Our target is a cysteine-rich CPCC domain-containing protein from Gammaproteobacteria. The site we care about centres on strands that expose hydrophobic side chains beside a glutamate, with loops and helices forming a rim of mixed character.

Here is the target sequence: MFSVIRNLFKRKPMWYSPEDPTPRVKCECCEYISIAESGNYLICPVCFWEDEGTGWELDEPSGANHGLTIRQGRENFHKYGASESKMVKNVISVEERNNYEYRPDENTL

And here is our starting binder, a nanobody of 115 residues: QLQLVESGGGLVQAGGSMRLSCAASRNADLIYVGWHRQAPGKQRELVAKIVNGTPSYADSVKGRFTISRDNTKNTVYLQMNSLKVEDTAVYYCAAFLRYSRSNYWGQGTQVTVSS

Folding the sequences together gives this model.
Amino acid sequence: MFSVIRNLFKRKPMWYSPEDPTPRVKCECCEYISIAESGNYLICPVCFWEDEGTGWELDEPSGANHGLTIRQGRENFHKYGASESKMVKNVISVEERNNYEYRPDENTL
Amino acid sequence: QLQLVESGGGLVQAGGSMRLSCAASRNADLIYVGWHRQAPGKQRELVAKIVNGTPSYADSVKGRFTISRDNTKNTVYLQMNSLKVEDTAVYYCAAFLRYSRSNYWGQGTQVTVSS
């Protein structure tokens, strides 16, 4: 059992890697619960999206993702298996996605 | 566990230059290496990165900053030229390892640019 209690009551920079890498936050690109913290530029292991946090519009260009929007990233993930086709070799396999919970927005169908 | 240690920060006069280093504690396949910064009262922002061997830069630093990597020393560098007061921030090194599929961050180094 990993200790997730350490530092619960201490303010640290949000982007210093925690001891507990357990996925707890949805990646907006692939919609898997695949990253440990929101808004800290963590790279999603499922799709390689660089997370800039919540509150982004689907068509708002992401500087961290080279001008891609979340909508474009979602389309690329569906089509190629990563946020950009050139990154497919650097993400988990389709089979390994079963280790993560998939939580798509209800409105994207 | 991979550790990243930043160094090279300090006080520098506007117009000056400074080189930051980020030493990795072991040899690892780092698909992503990058520098982020956080100024007082501001959100963290991406500065420069190398992803799958390709460097890219925030618009605010293009032409002034250069990211580079020496794989023989497991070290990532940020060369900062033509420094401005608005470059004052804590600079953080970041990496993503292919095999562990994990993100790593250093604890940061302070850069202060005086006018």

Nothing here is measured in a lab: the structures are predicted, and each effect is judged from a model's assessment of the interface. Numbering runs sequentially along each chain, with no antibody scheme. Each variant is built on, and compared with, the best design so far, which I call the parent.

Let's begin with two binder substitutions, Lys49 to Gly in CDR2 and Arg101 to Ile in CDR3. Lys49 forms a salt bridge with target Glu50 and hydrogen bonds with His66 and the Ala64 backbone. Arg101 lies against target Pro45 and Ile92 and pairs with Glu96. This variant is far less likely to bind, by the model, which cannot place it reliably. Lost charge pairing may be responsible, but we cannot separate the two substitutions.

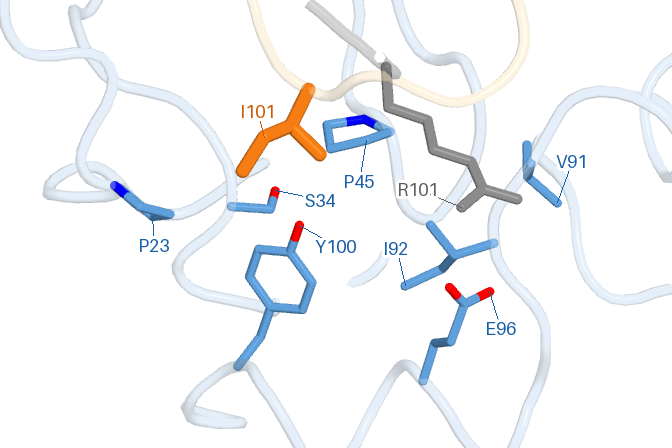
Arg101 to Ile, overlaid on the parent's pose near target Pro45, Ile92 and Glu96, with the old side chain gray, the new one orange and target residues blue. Dashes in these pictures mark polar contacts in a single prediction; only those that persist from model to model count as bonds in the text.

Next we combine Asn52 to Asp in CDR2 with Asn103 to Ser in CDR3. Asn52 only grazes target Lys86, Met87 and Asn90, while Asn103 rests on target Leu42 and Ile43 and hydrogen bonds to the Ile43 backbone. The pair is predicted to be tolerated, with no gain, so the parent stays. Asp52 makes a salt bridge with target Lys89; Ser103 keeps a backbone bond to target Ser17 but loses the strand contacts. A gain and a loss may be cancelling.

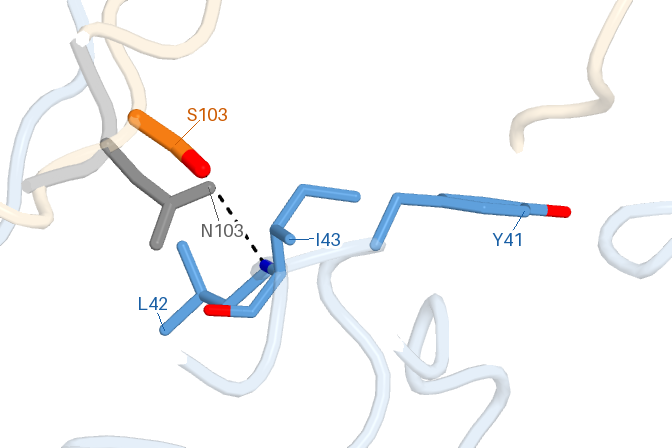
Asn103 to Ser, beside target Tyr41, Leu42 and Ile43.

Now take Ile31 to Arg in CDR1, with Phe96 to Gly in CDR3. Ile31 touches target Phe48 and Asn90, and Phe96 covers target Ile43, Pro45 and Phe48. The predicted effect is strongly negative, and no dependable complex emerges. Together, removing a ring and introducing a charge probably leave this hydrophobic patch poorly covered.

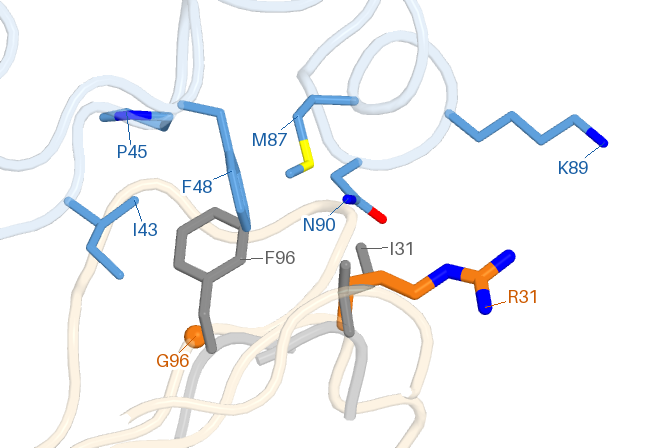
Ile31 to Arg and Phe96 to Gly, with target Ile43, Pro45, Phe48 and Asn90.

Another variant pairs Lys49 to Leu with Tyr104 to Ser in CDR3. Lys49, remember, engages target Glu50, Ala64 and His66, whereas Tyr104 just brushes target Ser17. The combination is predicted to be damaging, and its placement is uncertain. Both variants lacking Lys49 suffer, which suggests that its charged tip matters, though neither changes it alone.

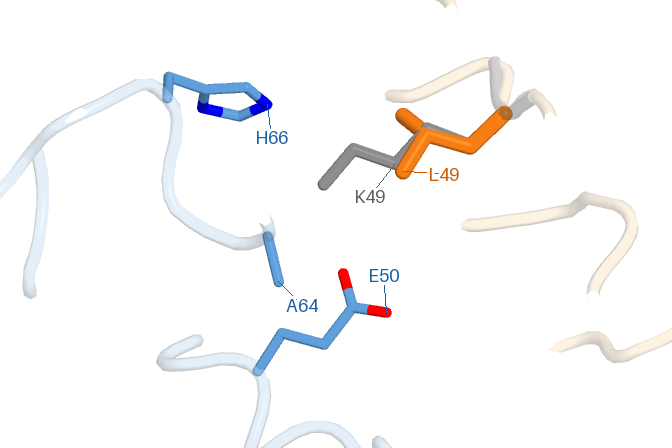
Lys49 to Leu, overlaid on the parent's pose, with target Glu50, Ala64 and His66.

What about Asn103 to Tyr by itself? The asparagine sits along the target strand at Leu42 and Ile43. The modelled interface deteriorates sharply, leaving no trustworthy contacts to inspect. A plausible reading is that the ring is too bulky to fit against the strand.

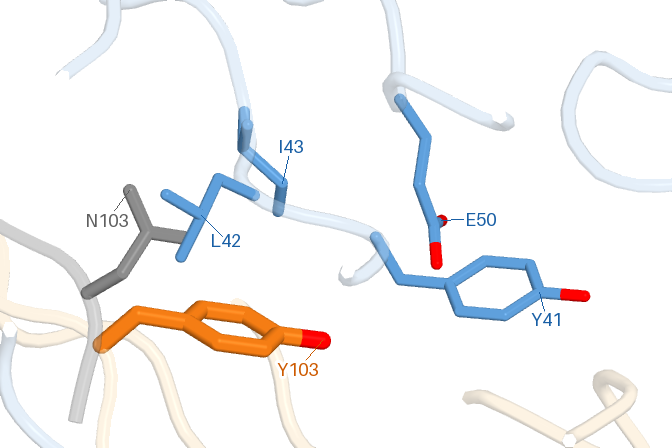
Asn103 to Tyr, near target Tyr41, Leu42, Ile43 and Glu50.

Over in CDR1, we have Tyr32 to Lys. The tyrosine leans on target Ile43 and Glu50 and hydrogen bonds to that glutamate. The predicted effect is negative. Lysine still touches Ile43 and even forms a salt bridge with Glu50, but binder Phe96 loses target Pro45, and binder Trp105 shifts from target Tyr41 to Leu42. Perhaps another positive charge is awkward where binder Lys49 already serves the glutamate.

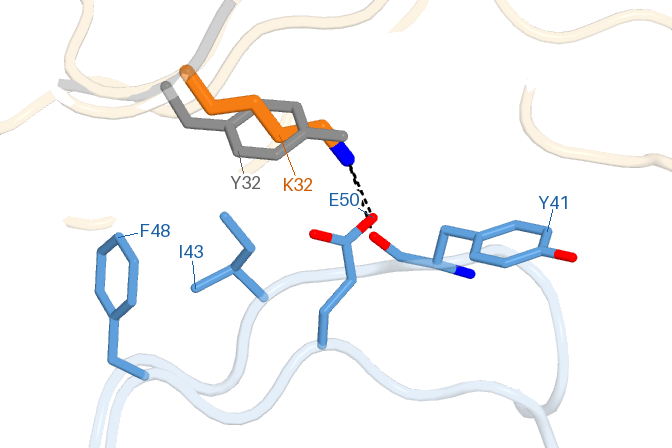
Tyr32 to Lys, with target Tyr41, Ile43, Phe48 and Glu50.

At the same position, Tyr32 to Ile again replaces the ring that meets target Ile43 and Glu50. This is predicted to be severely damaging, and the model settles on no convincing arrangement. Isoleucine's side chain cannot donate a hydrogen bond, so it may leave the glutamate short of a partner.

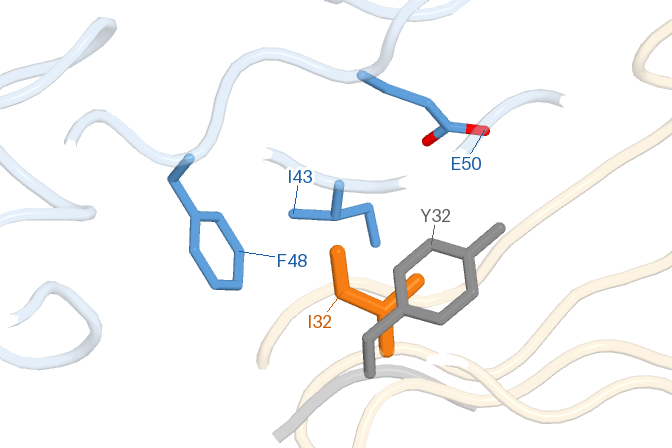
Tyr32 to Ile, facing target Ile43, Phe48 and Glu50.

Back in CDR3, Asn103 to Gly takes away the side chain that bonds to the backbone of target Ile43. By the model, this variant is much less likely to bind, and its position on the target is unresolved. Glycine offers nothing to lay against the strand, and it may also loosen the loop.

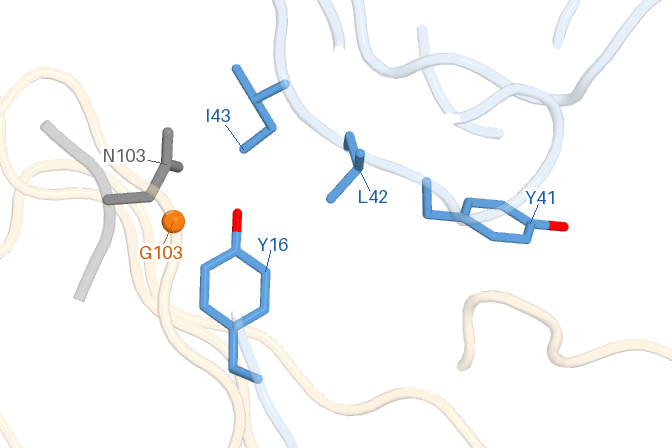
Asn103 to Gly, with target Tyr16, Tyr41, Leu42 and Ile43.

Now consider Ser56 to Tyr in CDR2, where the serine scarcely reaches target His66. The modelled interface improves, and this variant becomes the parent. Tyr56 lies against His66 and hydrogen bonds to target Lys86. Elsewhere, binder His36 gains a hydrogen bond to target Glu50, and binder Asn52 to target Asn90. The likely benefit is a broad ring covering a histidine that serine left largely exposed.

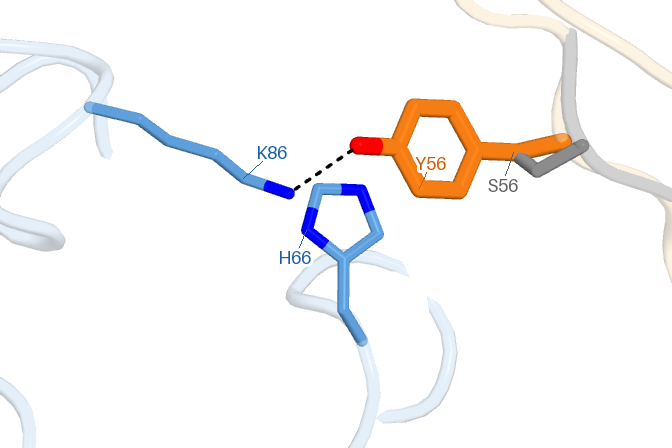
Ser56 to Tyr, beside target His66 and Lys86.

With Tyr56 in place, we turn to Asn103 to Leu. The asparagine still contacts target Leu42 and Ile43, including the Ile43 backbone. The substitution is predicted to be damaging. Leucine retains only Leu42, and binder Phe96 slips off target Pro45. Since leucine is close to asparagine in size, polarity seems to count here as well as fit.

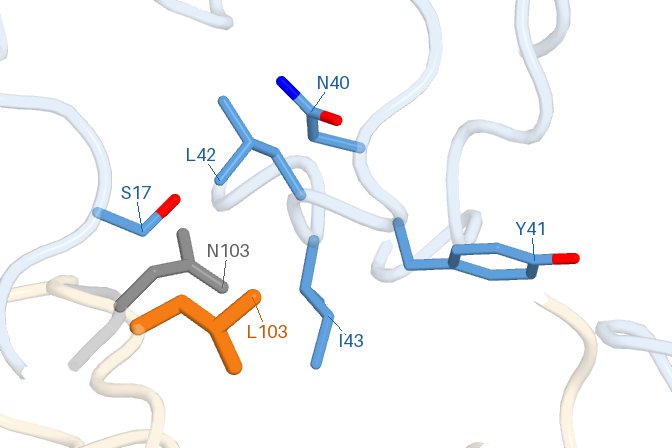
Asn103 to Leu, near target Ser17, Tyr41, Leu42 and Ile43.

Here is Asn52 to Asp on its own. In this parent, Asn52 touches target Lys89 and hydrogen bonds to Asn90. The predicted effect is neutral, and we keep the asparagine. Aspartate trades those contacts for a salt bridge with Lys89, while binder Arg98 picks up Asn90. It looks like an even exchange at the rim.

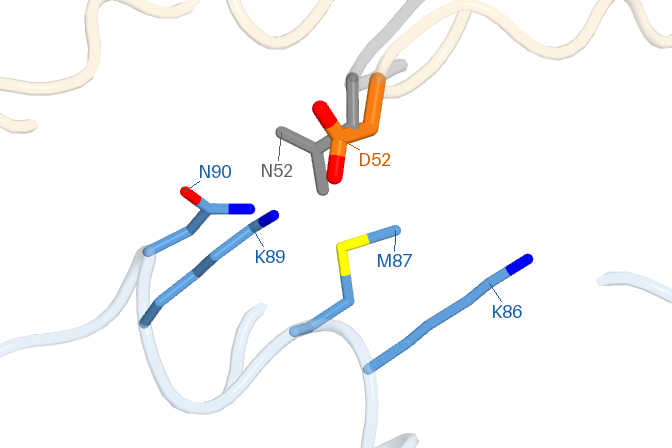
Asn52 to Asp, with target Lys86, Met87, Lys89 and Asn90.

Next comes Tyr56 to Leu, replacing the ring that contacts target His66 and Lys86. The variant is less likely to bind, by the model. Leucine still meets His66 but makes no bond to Lys86. Its branched side chain probably matches the histidine less well than a flat ring does.

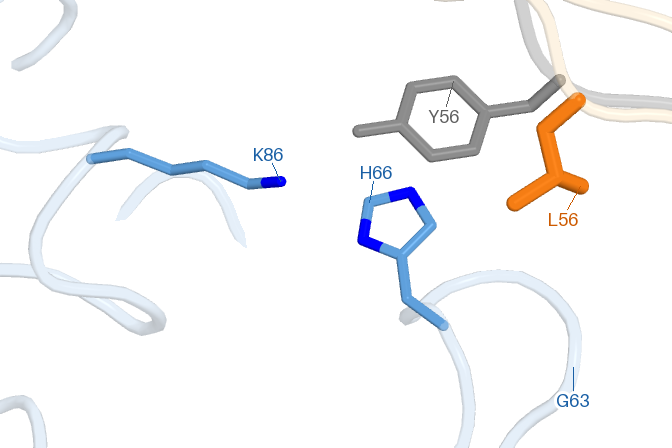
Tyr56 to Leu, with target Gly63, His66 and Lys86.

Let's look at Ile31 to Gln together with Val51 to Ile in CDR2. Both original residues touch target Phe48, with Ile31 also reaching Asn90 and Val51 reaching Met87. The modelled interface deteriorates. Ile51 preserves the valine's contacts, but Gln31 finds no lasting partner, and binder Asn103 loses its packing against target Ile43. That points toward the polar, flexible glutamine, although the extra bulk at 51 could contribute.

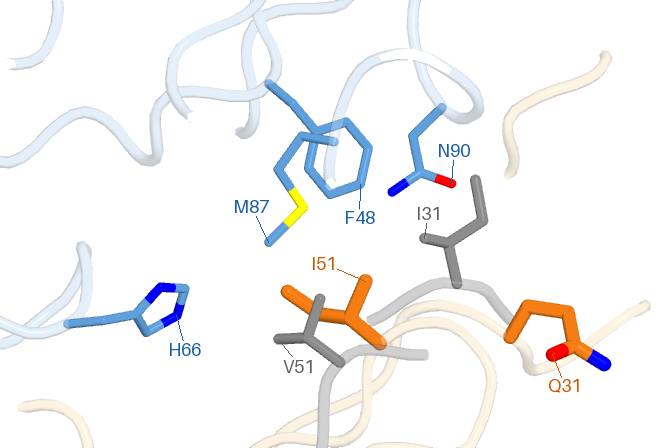
Val51 to Ile and Ile31 to Gln, with target Phe48, His66, Met87 and Asn90.

Tyr56 to Arg offers a different replacement for the ring beside target His66 and Lys86. Here the predicted effect is negative. Arginine keeps contact with His66 only, and binder His36 loses its bond to target Glu50. A flexible, positive side chain may be a poor neighbour for the target's lysine.

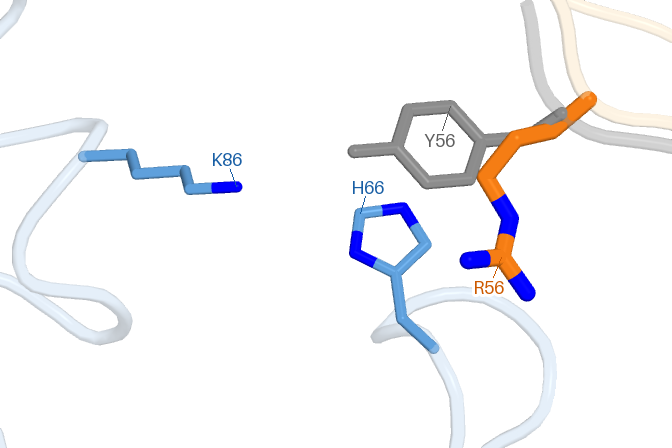
Tyr56 to Arg, next to target His66 and Lys86.

Returning to CDR1, we have Ile31 to Pro, where isoleucine rests on target Phe48 and Asn90. This is predicted to be advantageous, so Pro31 joins Tyr56 in the parent. Proline holds the same contacts. Around it, binder Asn52 gains a hydrogen bond to the backbone of target Lys86, and binder Arg98 to target Asn90, though binder Val51 leaves Phe48. Proline may steady the loop while still supplying a nonpolar surface.

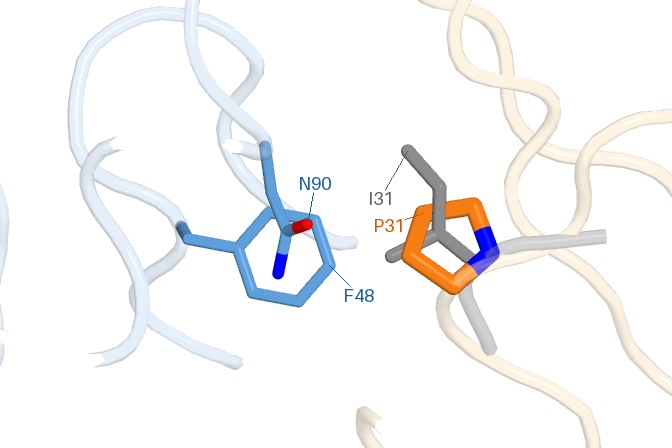
Ile31 to Pro, beside target Phe48 and Asn90.

Next door is Tyr32 to Asn. The tyrosine now touches target Ile43, Phe48 and Glu50, still hydrogen bonding to the glutamate. The modelled interface is essentially unchanged, and Tyr32 stays. Asparagine reaches Ile43 and Phe48 and keeps the bond to Glu50. Set beside lysine and isoleucine on the earlier parent, this suggests that an uncharged hydrogen bond donor matters more here than a ring.

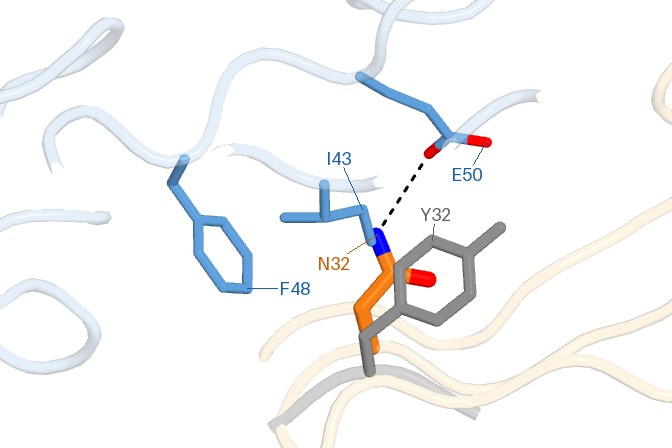
Tyr32 to Asn, with target Ile43, Phe48 and Glu50.

In CDR3, we now pair Tyr99 to Glu with Arg101 to Tyr. Tyr99 has no consistent contact with the target, while Arg101 touches target Ile92 and forms a salt bridge with Glu96. The variant is more likely to bind, by the model, and both substitutions pass into the parent. Tyr101 gives up the salt bridge and spreads across target Asn90, Val91 and Ile92; Glu99 remains unengaged, and binder Tyr32 loses target Phe48. The broader packing is a plausible explanation, but Glu99 could act through charge or loop shape, so the credit belongs to the pair.

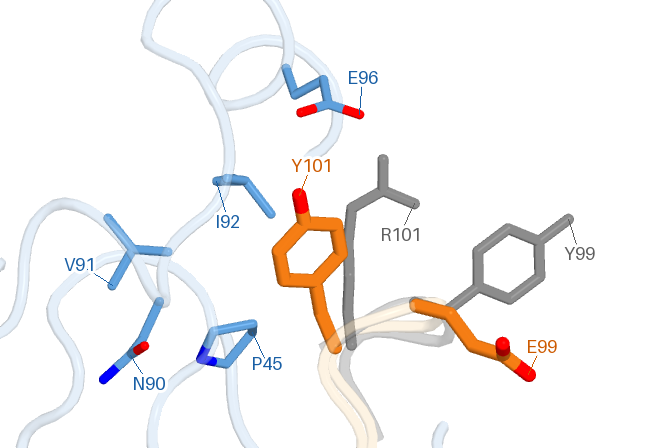
Arg101 to Tyr and Tyr99 to Glu, with target Asn90, Val91, Ile92 and Glu96.

Then there is Phe96 to Met, at the ring covering target Ile43, Pro45 and Phe48. The substitution is predicted to be damaging. Methionine touches the same residues, and binder Val51 and Tyr101 even gain contacts, with target Phe48 and Pro45 respectively. The contacts therefore don't explain the result; possibly a rigid ring fills this patch better.

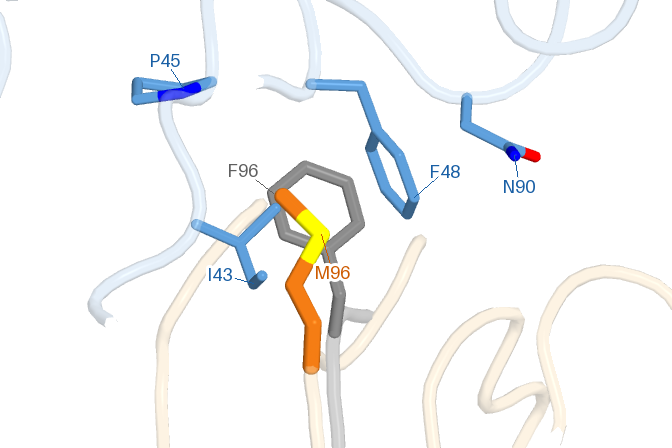
Phe96 to Met, over target Ile43, Pro45 and Phe48.

And Tyr56 to Phe? The tyrosine lies on target His66 and hydrogen bonds to Lys86. This is predicted to be tolerated, without advantage, so the parent stands. Phenylalanine keeps the His66 contact and drops the hydrogen bond, implying that the aromatic ring does most of the work.

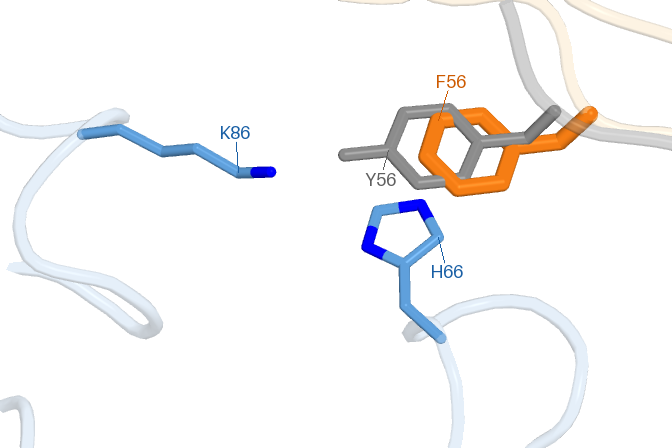
Tyr56 to Phe, with target His66 and Lys86.

That leaves our best design carrying Ile31 to Pro, Ser56 to Tyr, Tyr99 to Glu and Arg101 to Tyr. By the model, it is far more likely to bind than the start, and its interface is predicted with confidence.

Here is its sequence: QLQLVESGGGLVQAGGSMRLSCAASRNADLPYVGWHRQAPGKQRELVAKIVNGTPYYADSVKGRFTISRDNTKNTVYLQMNSLKVEDTAVYYCAAFLRESYSNYWGQGTQVTVSS

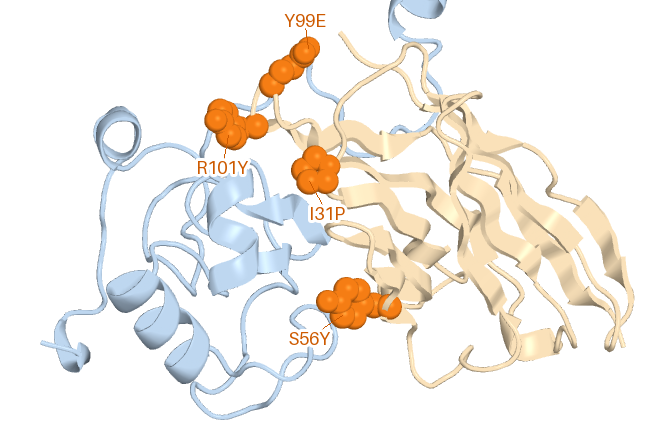
The whole final complex, with the target pale blue, the binder pale orange and the side chains that differ from the start as orange spheres.

So what does this target want from a binder? At its hydrophobic centre, Ile43, Pro45 and Phe48, the predictions favor phenylalanine at binder position 96 and a compact nonpolar residue at 31, with proline the best tried. Around target Glu50, they favor an uncharged hydrogen bond donor at 32 and, on the evidence of paired substitutions, keeping Lys49. Along the target strand at Leu42 and Ile43, position 103 suits a small polar side chain such as asparagine.

At the rim, the predictions favor an aromatic ring at 56 against target His66, and tyrosine at 101 against target Asn90 to Ile92, seen only alongside Glu99. Position 52 accepts asparagine or aspartate. They argue against glycine, leucine or tyrosine at 103, lysine or isoleucine at 32, leucine or arginine at 56, and methionine at 96. And they give little reason to add salt bridges for their own sake: on this surface, the model prefers well-fitted rings around an intact set of polar contacts.